# Refining a nanobody against an Aquimarina DUF3887 protein

The target, a DUF3887 domain-containing protein from Aquimarina: MRKLTYVLLLFGFHFGFAQTDADYDKSITTAIEAFKTGDEKKVFDLFSTDLQTTLSAEKIKELLTGTVKEFGAPSGEFDFMMEEEGVKRYLIQTDVDSFMLEIKLSGDLKITSFSVH

The starting binder, a 121-residue nanobody: QVQLQESGGGLVQAGGSLRLSCAASGTIFSRHVTGWYRQAPGKEREFVAAIMIRGKTEYADSVKGRFTISRDNAKNTVYLQMNSLKPEDTAVYYCAVWIIDSRGRLLDKYWGQGTQVTVSS

Structure prediction before any mutation:
């Protein structure tokens, strides 16, 4: 459990960073519920206007259902894996496997990048 | 219980190669997500590579094309083949496993003791 200890130690003396991680945790939790229910509106309504033009609600529904078909339904557990060029990658646990969710939030907490590996 | 033992670290010239191994007891790697992290002196631990339960791999951009993670289920061992090594790759490399129950819930994470990789210029 050293990973959790290091994260708490680092963000414990920088409370601003802990709030930023909490914002991502909320967005990931919302995404997990969208995968579980097939309700694309839960995440589409959080997209930036630009992302909405490139990734339609229909495409999001296909992404949600296809991900669950291939990898299983999310259990609710997730873990941060890495960040690159502002895009964060999270490991999403399912009942039978795991998948990577890439996500980026703008300063006003809109989703500007959203994809599955 | 779960124990992870890394091996294969050492001193190597820039441009050289090393293969790290991680042997597990108390768990079966093919049932869990496994991976490698590294930590350089004075820096935070960072993700290097992971292999998913069904075999898909993920890499940090800084190592893509140079490092390869693989799993030998018969030996219950995960490997990190590191090619084209750079001084910036110098770090302690840690093996990690995410223990997942039959319902897909994360029960725990385990880390190895680490193996030192030093890349000289």
């Amino acid at each position: 459990m050293r990973k959790l200890t290091y994260v708490l130690l680092l963000f414990g003396f920088h409370f601003g960073f802990a709030q930023t991680d909490a914002d991502y945790d909320k967005s990931i939790t919302t995404a997990i519920e969208a995968f579980k229910t097939g309700d694309e509106k839960k995440v589409f309504d959080l997209f930036s206007t630009d992302l909405q033009t490139t990734l339609s609600a229909e495409k999001i529904k296909e992404l949600l259902t296809g991900t669950v078909k291939e990898f299983g339904a999310p259990s609710g557990e997730f873990d941060f894996m890495m960040e690159e060029e502002g895009v964060k990658r999270y490991l999403i646990q399912t009942d039978v496997d795991s998948f990577m969710l890439e996500i980026k939030l703008s300063g006003d907490l809109k989703i500007t990048s959203f994809s599955v590996h | 219980q779960v124990q992870l033992q890394e091996s294969g670290g050492g001193l190597v010239q820039a441009g050289g190669s090393l293969r790290l191994s991680c042997a597990a007891s108390g768990t079966i790697f093919s049932r869990h997500v496994t991976g490698w992290y590294r930590q350089a002196p004075g820096k935070e631990r960072e993700f290097v590579a992971a292999i998913m339960i069904r075999g898909k791999t993920e890499y940090a951009d800084s190592v893509k094309g140079r490092f390869t993670i693989s799993r030998d289920n018969a030996k219950n061992t995960v490997y990190l083949q590191m090619n084209s090594l750079k001084p910036e790759d110098t770090a302690v490399y840690y093996c990690a496993v995410w223990i997942i129950d039959s319902r897909g819930r994360l029960l725990d994470k385990y880390w190895g003791q680490g193996t030192q990789v030093t890349v000289s210029s």

The site spans target strands carrying Asp79, Met81, Met82, Arg89, Leu91, Met100 and His117, loops carrying Ser75, Glu77 and Gln93 to Ser98, and a helix carrying Glu70 and Phe71. It mixes hydrophobic side chains with mostly acidic charges. The nanobody meets it chiefly through its CDR2 and CDR3 loops, helped by CDR1 and the framework.

Every structure and binding change here is a computed prediction, unconfirmed by measurement. Residues are numbered sequentially along each chain, without an antibody numbering scheme. All mutations are in the binder, and each candidate is built on and compared with the reference, the best design up to that point.

## 1. Ile53Pro

Bearing Ile53Pro in CDR2, the binder is predicted to bind far more strongly. Isoleucine rests against target Asp97 and makes a backbone hydrogen bond to it, whereas proline only grazes Asp97 and Ser98. Binder Arg54 also loses its hydrogen bond to the target's Glu70 backbone, and binder Lys56 stops leaning on target His117.

These losses cannot explain a gain. Proline may stiffen the loop in a useful shape, and a likely repulsion between binder Lys64 and target Arg89 disappears. This candidate becomes the reference.

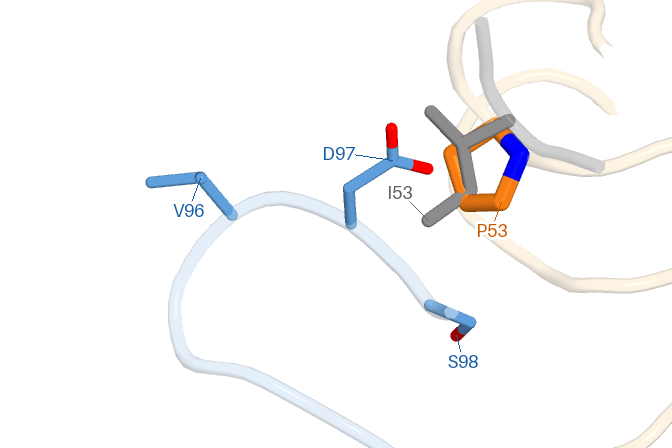
Ile53Pro beside target Val96, Asp97 and Ser98, with the old side chain gray, the new one orange and target residues blue. Dashes in these pictures mark polar contacts in a single prediction; the text counts only contacts that most of the models share.

## 2. Leu107Pro

Benchmarked against the reference, Leu107Pro ranks far lower for predicted binding. This CDR3 leucine has no lasting contact with the target, yet with proline the complex cannot be modelled reliably. Proline restricts the backbone and removes its amide hydrogen, which may distort the loop. Leucine stays.

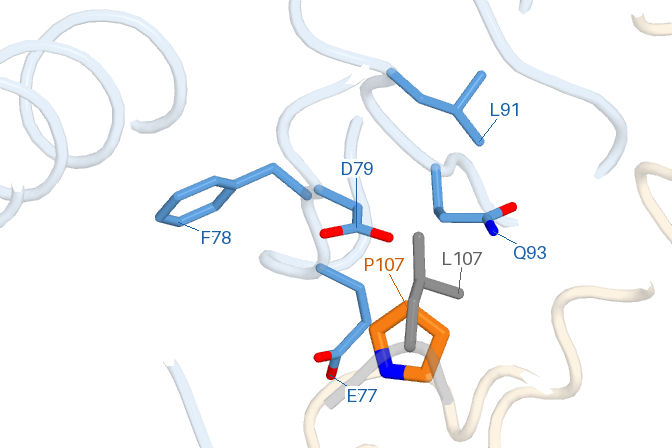
Leu107Pro with target Glu77, Phe78, Asp79, Leu91 and Gln93.

## 3. Arg54Phe

Against the target, Arg54Phe is predicted to perform worse than the reference. Both side chains lie against target Val96 and Asp97, the backbone hydrogen bond to Asp97 survives, and binder Pro53 even gains contact there. The likely cost is removing a positive charge from an acidic neighborhood, so arginine is retained.

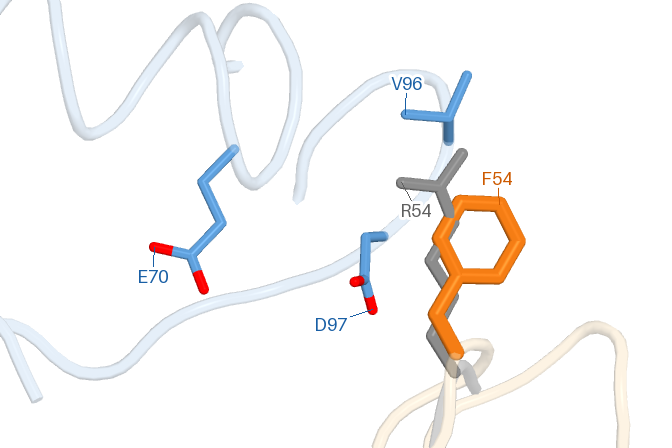
Arg54Phe with target Glu70, Val96 and Asp97.

## 4. Ile100Tyr

For Ile100Tyr in CDR3, the prediction is a large impairment. Isoleucine touches target Gln93, and tyrosine reaches Glu77 as well. Extra contact need not help: the ring may be too bulky for this spot. The mutation is dropped.

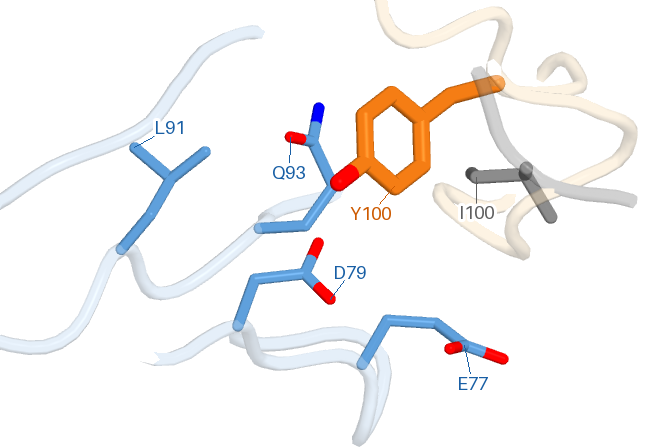
Ile100Tyr with target Glu77, Asp79, Leu91 and Gln93.

## 5. Leu107Thr

With Leu107Thr, predicted engagement with the target weakens. Neither residue makes a persistent target contact, so the interface offers no explanation. Since proline also fares poorly here, leucine may support the shape of CDR3 from within the binder, and it is kept.

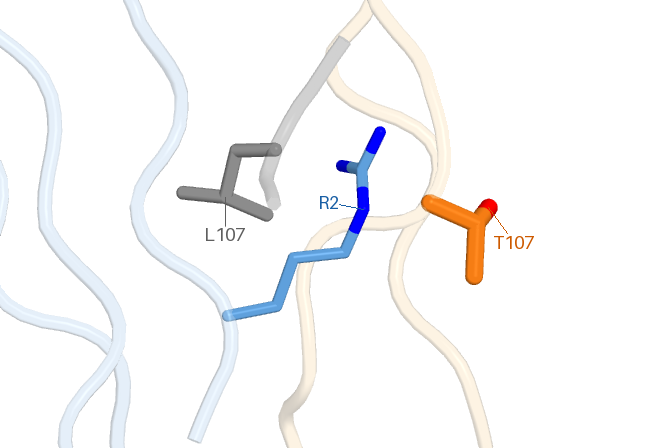
Leu107Thr with target Arg2, the old binder overlaid on the new pose.

## 6. Arg54Trp, Ile100His and Lys109Asn

Carrying Arg54Trp, Ile100His and Lys109Asn, the binder is expected to bind far less strongly. No dependable binding geometry emerges. The set removes the positive charge beside target Asp97, puts a ring by target Gln93 and forfeits the salt bridge from binder Lys109 to target Asp79. Any of these could contribute, and none is kept.

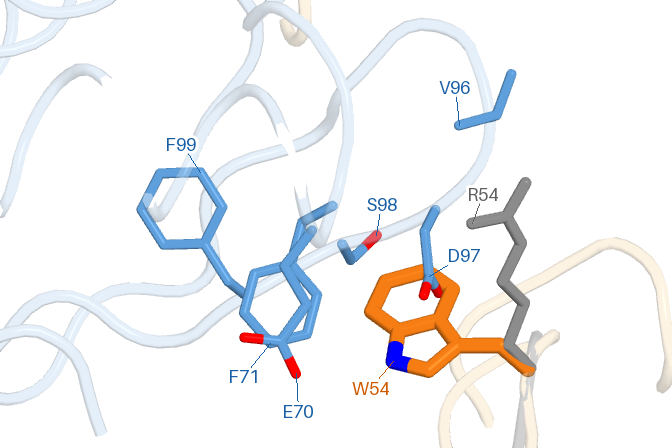
Arg54Trp with target Glu70, Phe71 and Val96 to Phe99, the variant overlaid on the earlier design's pose.

## 7. Arg54Gln, Lys56Arg and Ile100Met

Compared with the reference, the Arg54Gln, Lys56Arg and Ile100Met candidate ranks far lower for predicted binding. In the reference, Lys56 touches target Phe71 and hydrogen-bonds to the His117 backbone. Arginine preserves that charge, while glutamine neutralizes position 54 and methionine lengthens position 100. The candidate's placement is too uncertain to apportion blame, and it is discarded.

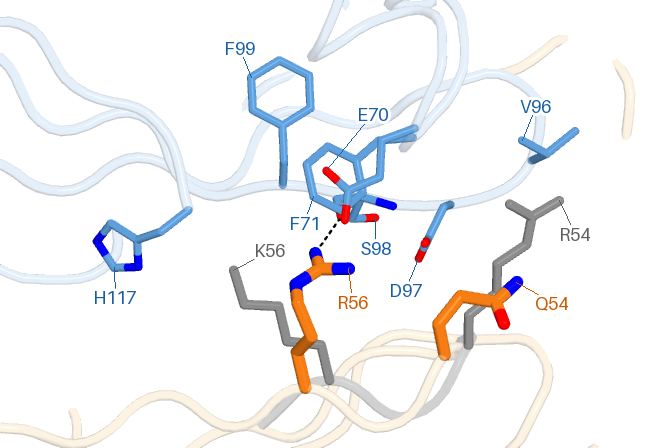
Lys56Arg and Arg54Gln with target Glu70, Phe71, Val96 to Phe99 and His117.

## 8. Pro53Asn, Tyr59Asp and Lys109Asn

Together, Pro53Asn, Tyr59Asp and Lys109Asn are predicted to perform far worse than the reference, which stands. The model finds no convincing arrangement. The mutations remove proline's constraint, alter the residue whose backbone bonds to target Arg89, and give up the salt bridge to target Asp79. Their effects cannot be separated.

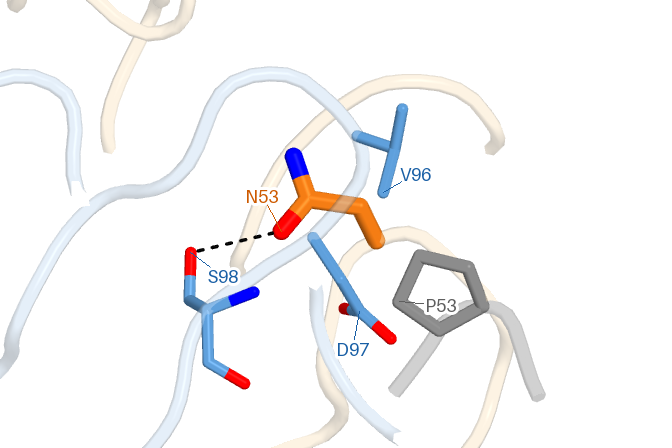
Pro53Asn with target Val96, Asp97 and Ser98.

## 9. Lys109Asn

For Lys109Asn alone, the computed verdict is a probable impairment. The CDR3 lysine pairs with target Asp79, while the shorter, neutral asparagine holds no regular contact. This suggests the salt bridge is useful, though its loss alone does not account for the larger drops in candidates 6 and 8. Lysine remains.

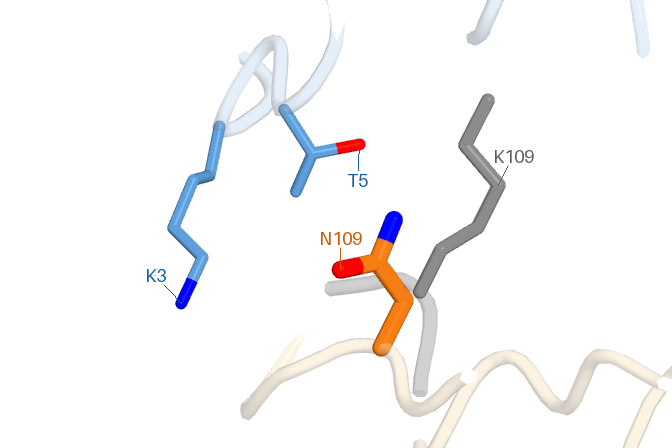
Lys109Asn with target Lys3 and Thr5, the old binder overlaid on the new pose.

## 10. Val33Tyr

With Val33Tyr in CDR1, modelled engagement fades sharply. Valine makes a compact hydrophobic contact with target Leu91, and the tyrosine version yields no trustworthy complex. There is probably no room for a large ring, so valine stays.

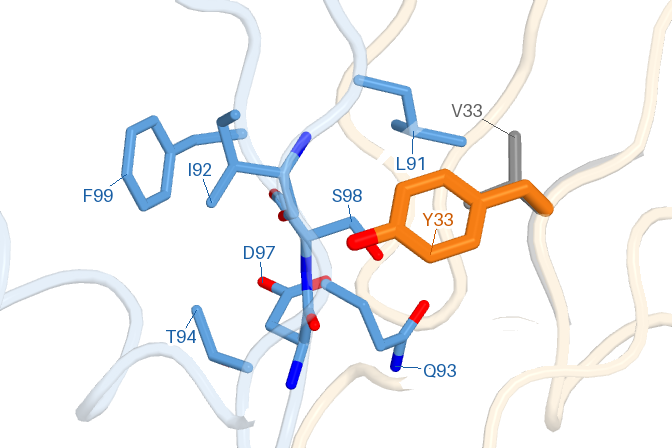
Val33Tyr with target Leu91 to Thr94 and Asp97 to Phe99, the variant overlaid on the earlier design's pose.

## 11. Pro53Gly, Arg54His and Tyr59Ser

Bearing Pro53Gly, Arg54His and Tyr59Ser, the binder is predicted to bind far less strongly. Its position on the target is unresolved. Glycine may loosen CDR2, histidine largely removes the charge near target Asp97, and serine strips the ring from the residue that bonds to target Arg89. The set is rejected without a single identifiable cause.

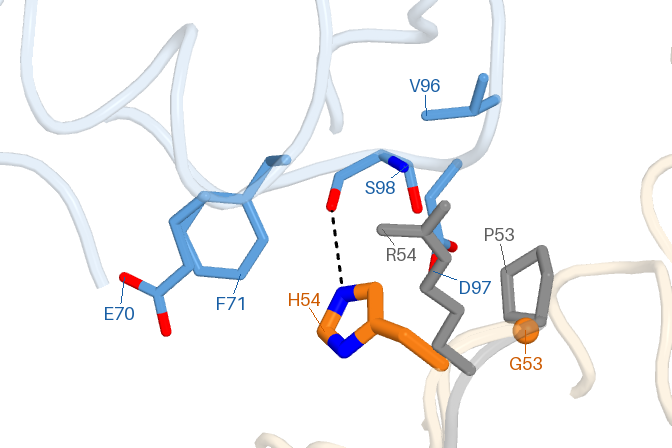
Arg54His and Pro53Gly with target Glu70, Phe71, Val96, Asp97 and Ser98.

## 12. Ile100Thr

Benchmarked against the reference, Ile100Thr ranks far higher for predicted binding. Threonine keeps the contact with target Gln93, and binder Pro53 settles against target Asp97, changes that seem modest for such a gain. Threonine is branched like isoleucine but smaller and polar, which may suit the polar Gln93 and Glu77 and fits tyrosine's poor showing. This becomes the reference.

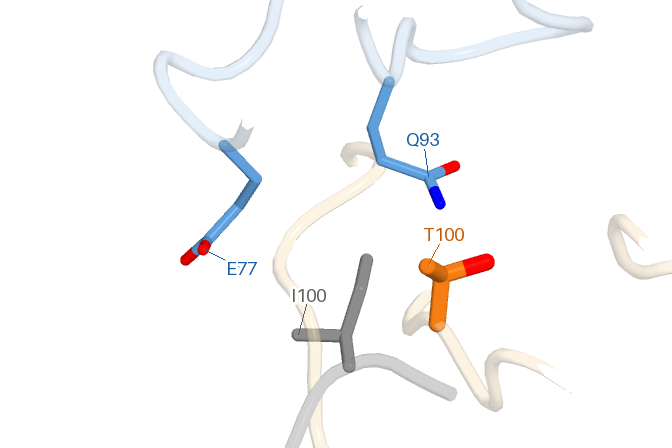
Ile100Thr with target Glu77 and Gln93.

## 13. Arg54Tyr, Lys56Trp and Arg103Lys

Against the target, the Arg54Tyr, Lys56Trp and Arg103Lys candidate is expected to perform far worse. Tyr54 keeps arginine's contacts, and Lys103 in CDR3 remains peripheral. Trp56 trades target Phe71 and His117 for Phe99, Met100 and a hydrogen bond to Asp97.

The binder moves on the target: its Met52 leaves target Ser98 and Met100, and its Tyr59 loses the bond to target Arg89. Replacing two CDR2 charges with large rings may be responsible. The reference is unchanged.

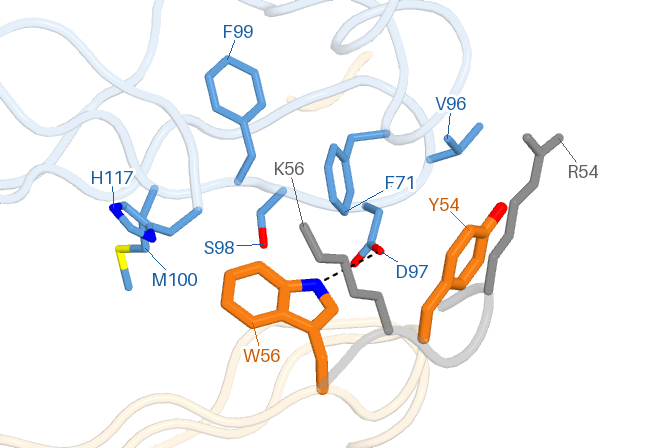
Arg54Tyr and Lys56Trp with target Phe71, Val96 to Met100 and His117.

## 14. Lys56Tyr

The prediction for Lys56Tyr is a large impairment. Tyrosine still touches target Phe71 but exchanges the hydrogen bond to the His117 backbone for one to Glu70. Binder Met52 and Ala60 lose contact with target Ser98 and Met82, respectively. A flexible, positive side chain seems to fit better here, and the mutation is dropped.

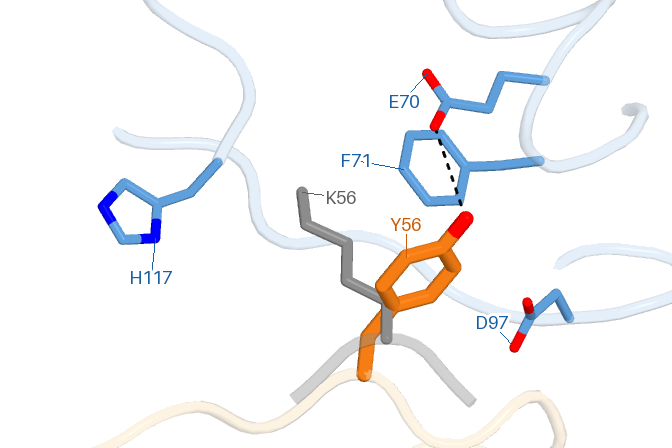
Lys56Tyr with target Glu70, Phe71, Asp97 and His117.

## 15. Met52Phe, Lys56Arg and Glu58Asp

With Met52Phe, Lys56Arg and Glu58Asp in CDR2, predicted engagement intensifies. Phe52 keeps methionine's contacts with target Leu91, Ser98 and Met100, and adds Asp97 and Phe99. Arg56 stays against target Phe71 and replaces the His117 backbone bond with a salt bridge to Asp97 and a hydrogen bond to the Ser98 backbone. Asp58 retains its salt bridge to target Arg89, hydrogen bond to His117 and contact with Met100, and now also nestles against Arg89.

Fuller packing and an added charge pair plausibly help, but this comparison credits no single mutation. All three enter the reference.

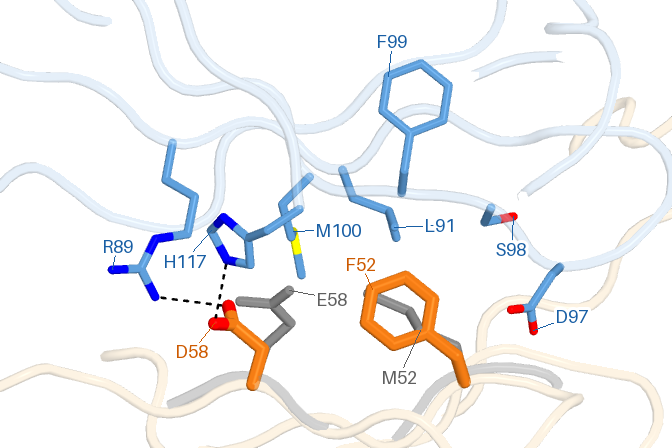
Met52Phe and Glu58Asp with target Arg89, Leu91, Asp97 to Met100 and His117.

## 16. Arg56Ile

Bearing Arg56Ile, the binder is predicted to bind far less strongly. Isoleucine keeps the contact with target Phe71 but cannot make the bonds to Asp97 and Ser98, and binder Phe52 loses touch with Asp97. As with tyrosine, contact with Phe71 appears insufficient without a positive tip. Arginine stays.

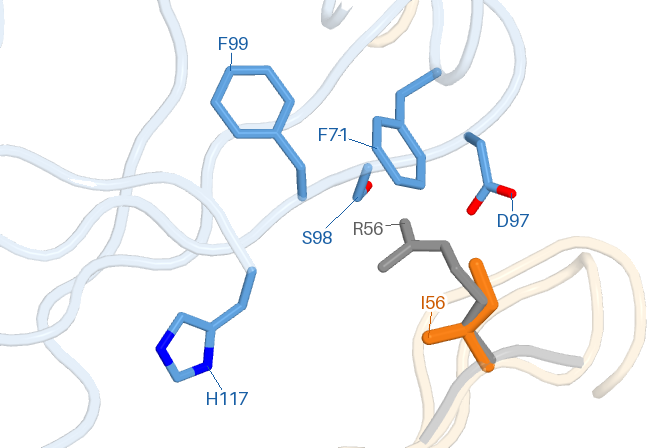
Arg56Ile with target Phe71, Asp97, Ser98, Phe99 and His117.

## 17. Arg103Ser

Set against the reference, Arg103Ser ranks about equally for predicted binding. Both residues only brush target Ser75, Thr94 and Asp95, so this charge seems to contribute little. With no clear gain, the reference keeps arginine.

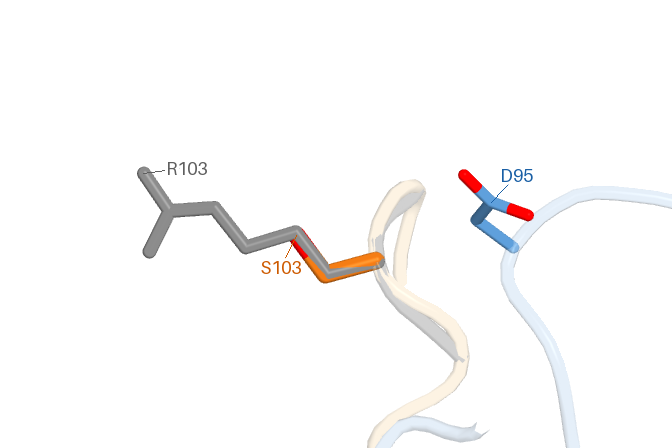
Arg103Ser with target Asp95.

## 18. Asp58Glu

Restoring glutamate through Asp58Glu is predicted to perform far worse. Glu58 touches target Met100 but loses the links to Arg89 and His117. Binder Ala60 leaves target Met82, although binder Asp61 gains a backbone hydrogen bond to target Glu84.

Glutamate bonds to both Arg89 and His117 in earlier designs, so its extra length seems to be a problem specifically alongside Phe52 and Arg56. Aspartate is retained.

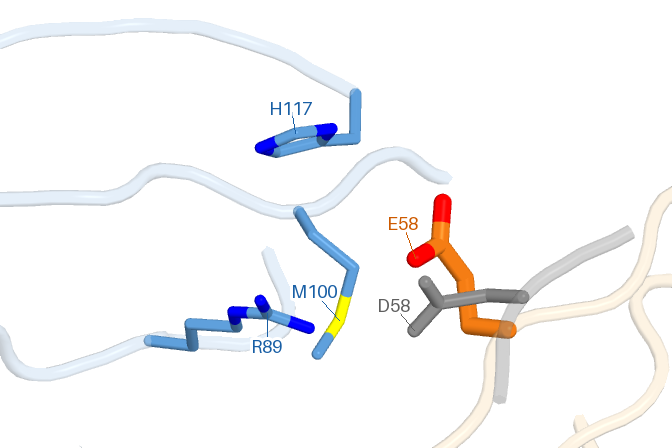
Asp58Glu with target Arg89, Met100 and His117.

## 19. Arg54His, Gly104Gln and Arg105Asn

For Arg54His, Gly104Gln and Arg105Asn together, the prediction is a large impairment. His54 hydrogen-bonds to target Asp97 but no longer lies against it or Val96. In CDR3, Gln104 loses glycine's backbone bond to target Ser75, while position 105 still only skims Ser75 and Glu77.

The binder repositions, gaining contacts with target Asp79, Met81 and Glu84, but its Phe52 leaves Asp97 and its Arg56 releases Asp97 and Ser98. The exchange appears unfavorable, whichever mutation drives it, and is not adopted.

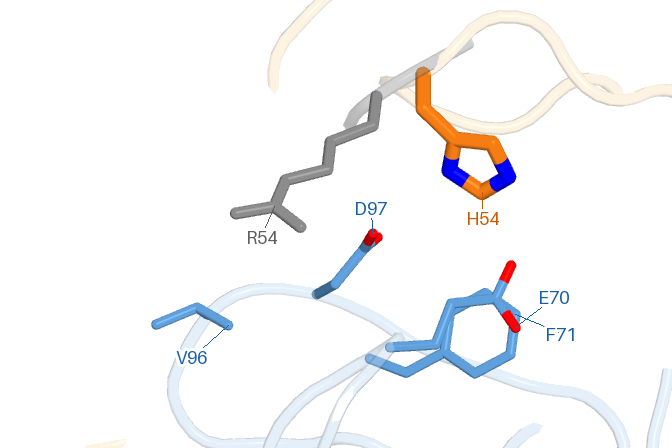
Arg54His with target Glu70, Phe71, Val96 and Asp97.

## The resulting design

Candidate 15 is the best overall, carrying Met52Phe, Ile53Pro, Lys56Arg, Glu58Asp and Ile100Thr. Its interface is modelled with confidence, and it is predicted to bind far better than the starting nanobody.

Its sequence: QVQLQESGGGLVQAGGSLRLSCAASGTIFSRHVTGWYRQAPGKEREFVAAIFPRGRTDYADSVKGRFTISRDNAKNTVYLQMNSLKPEDTAVYYCAVWITDSRGRLLDKYWGQGTQVTVSS

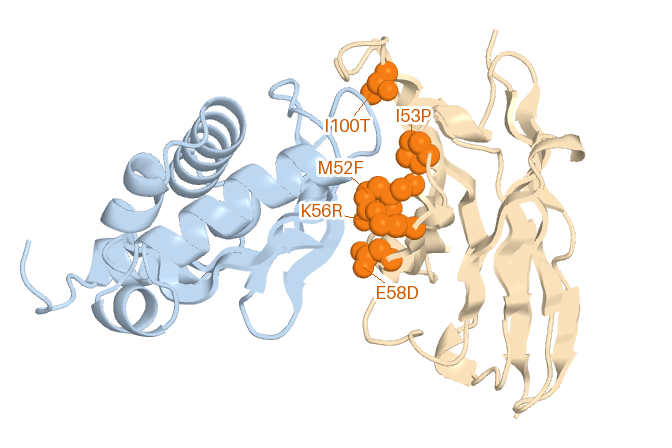
The whole final complex, with the target pale blue, the binder pale orange and side chains that differ from the start as orange spheres.

## What this target wants

The predictions favor a CDR2 fitted around target Asp97: proline at binder position 53, arginines at 54 and 56, and, as part of that combination, phenylalanine at 52 spanning target Leu91 to Met100. In this setting, the short aspartate at 58 best links target Arg89 and His117.

Elsewhere, they favor a small, polar threonine at 100 against target Gln93, lysine at 109 opposite target Asp79, and compact valine at 33 against target Leu91. Binder Phe47 and Trp98 cover the hydrophobic patch of target Met81, Met82 and Leu91, though neither is varied. Position 103 tolerates serine.

The predictions discourage tyrosine at 33, 56 or 100, losing the positive charge at 54, 56 or 109, and replacing Leu107 with proline or threonine, even though it makes no lasting contact with the target.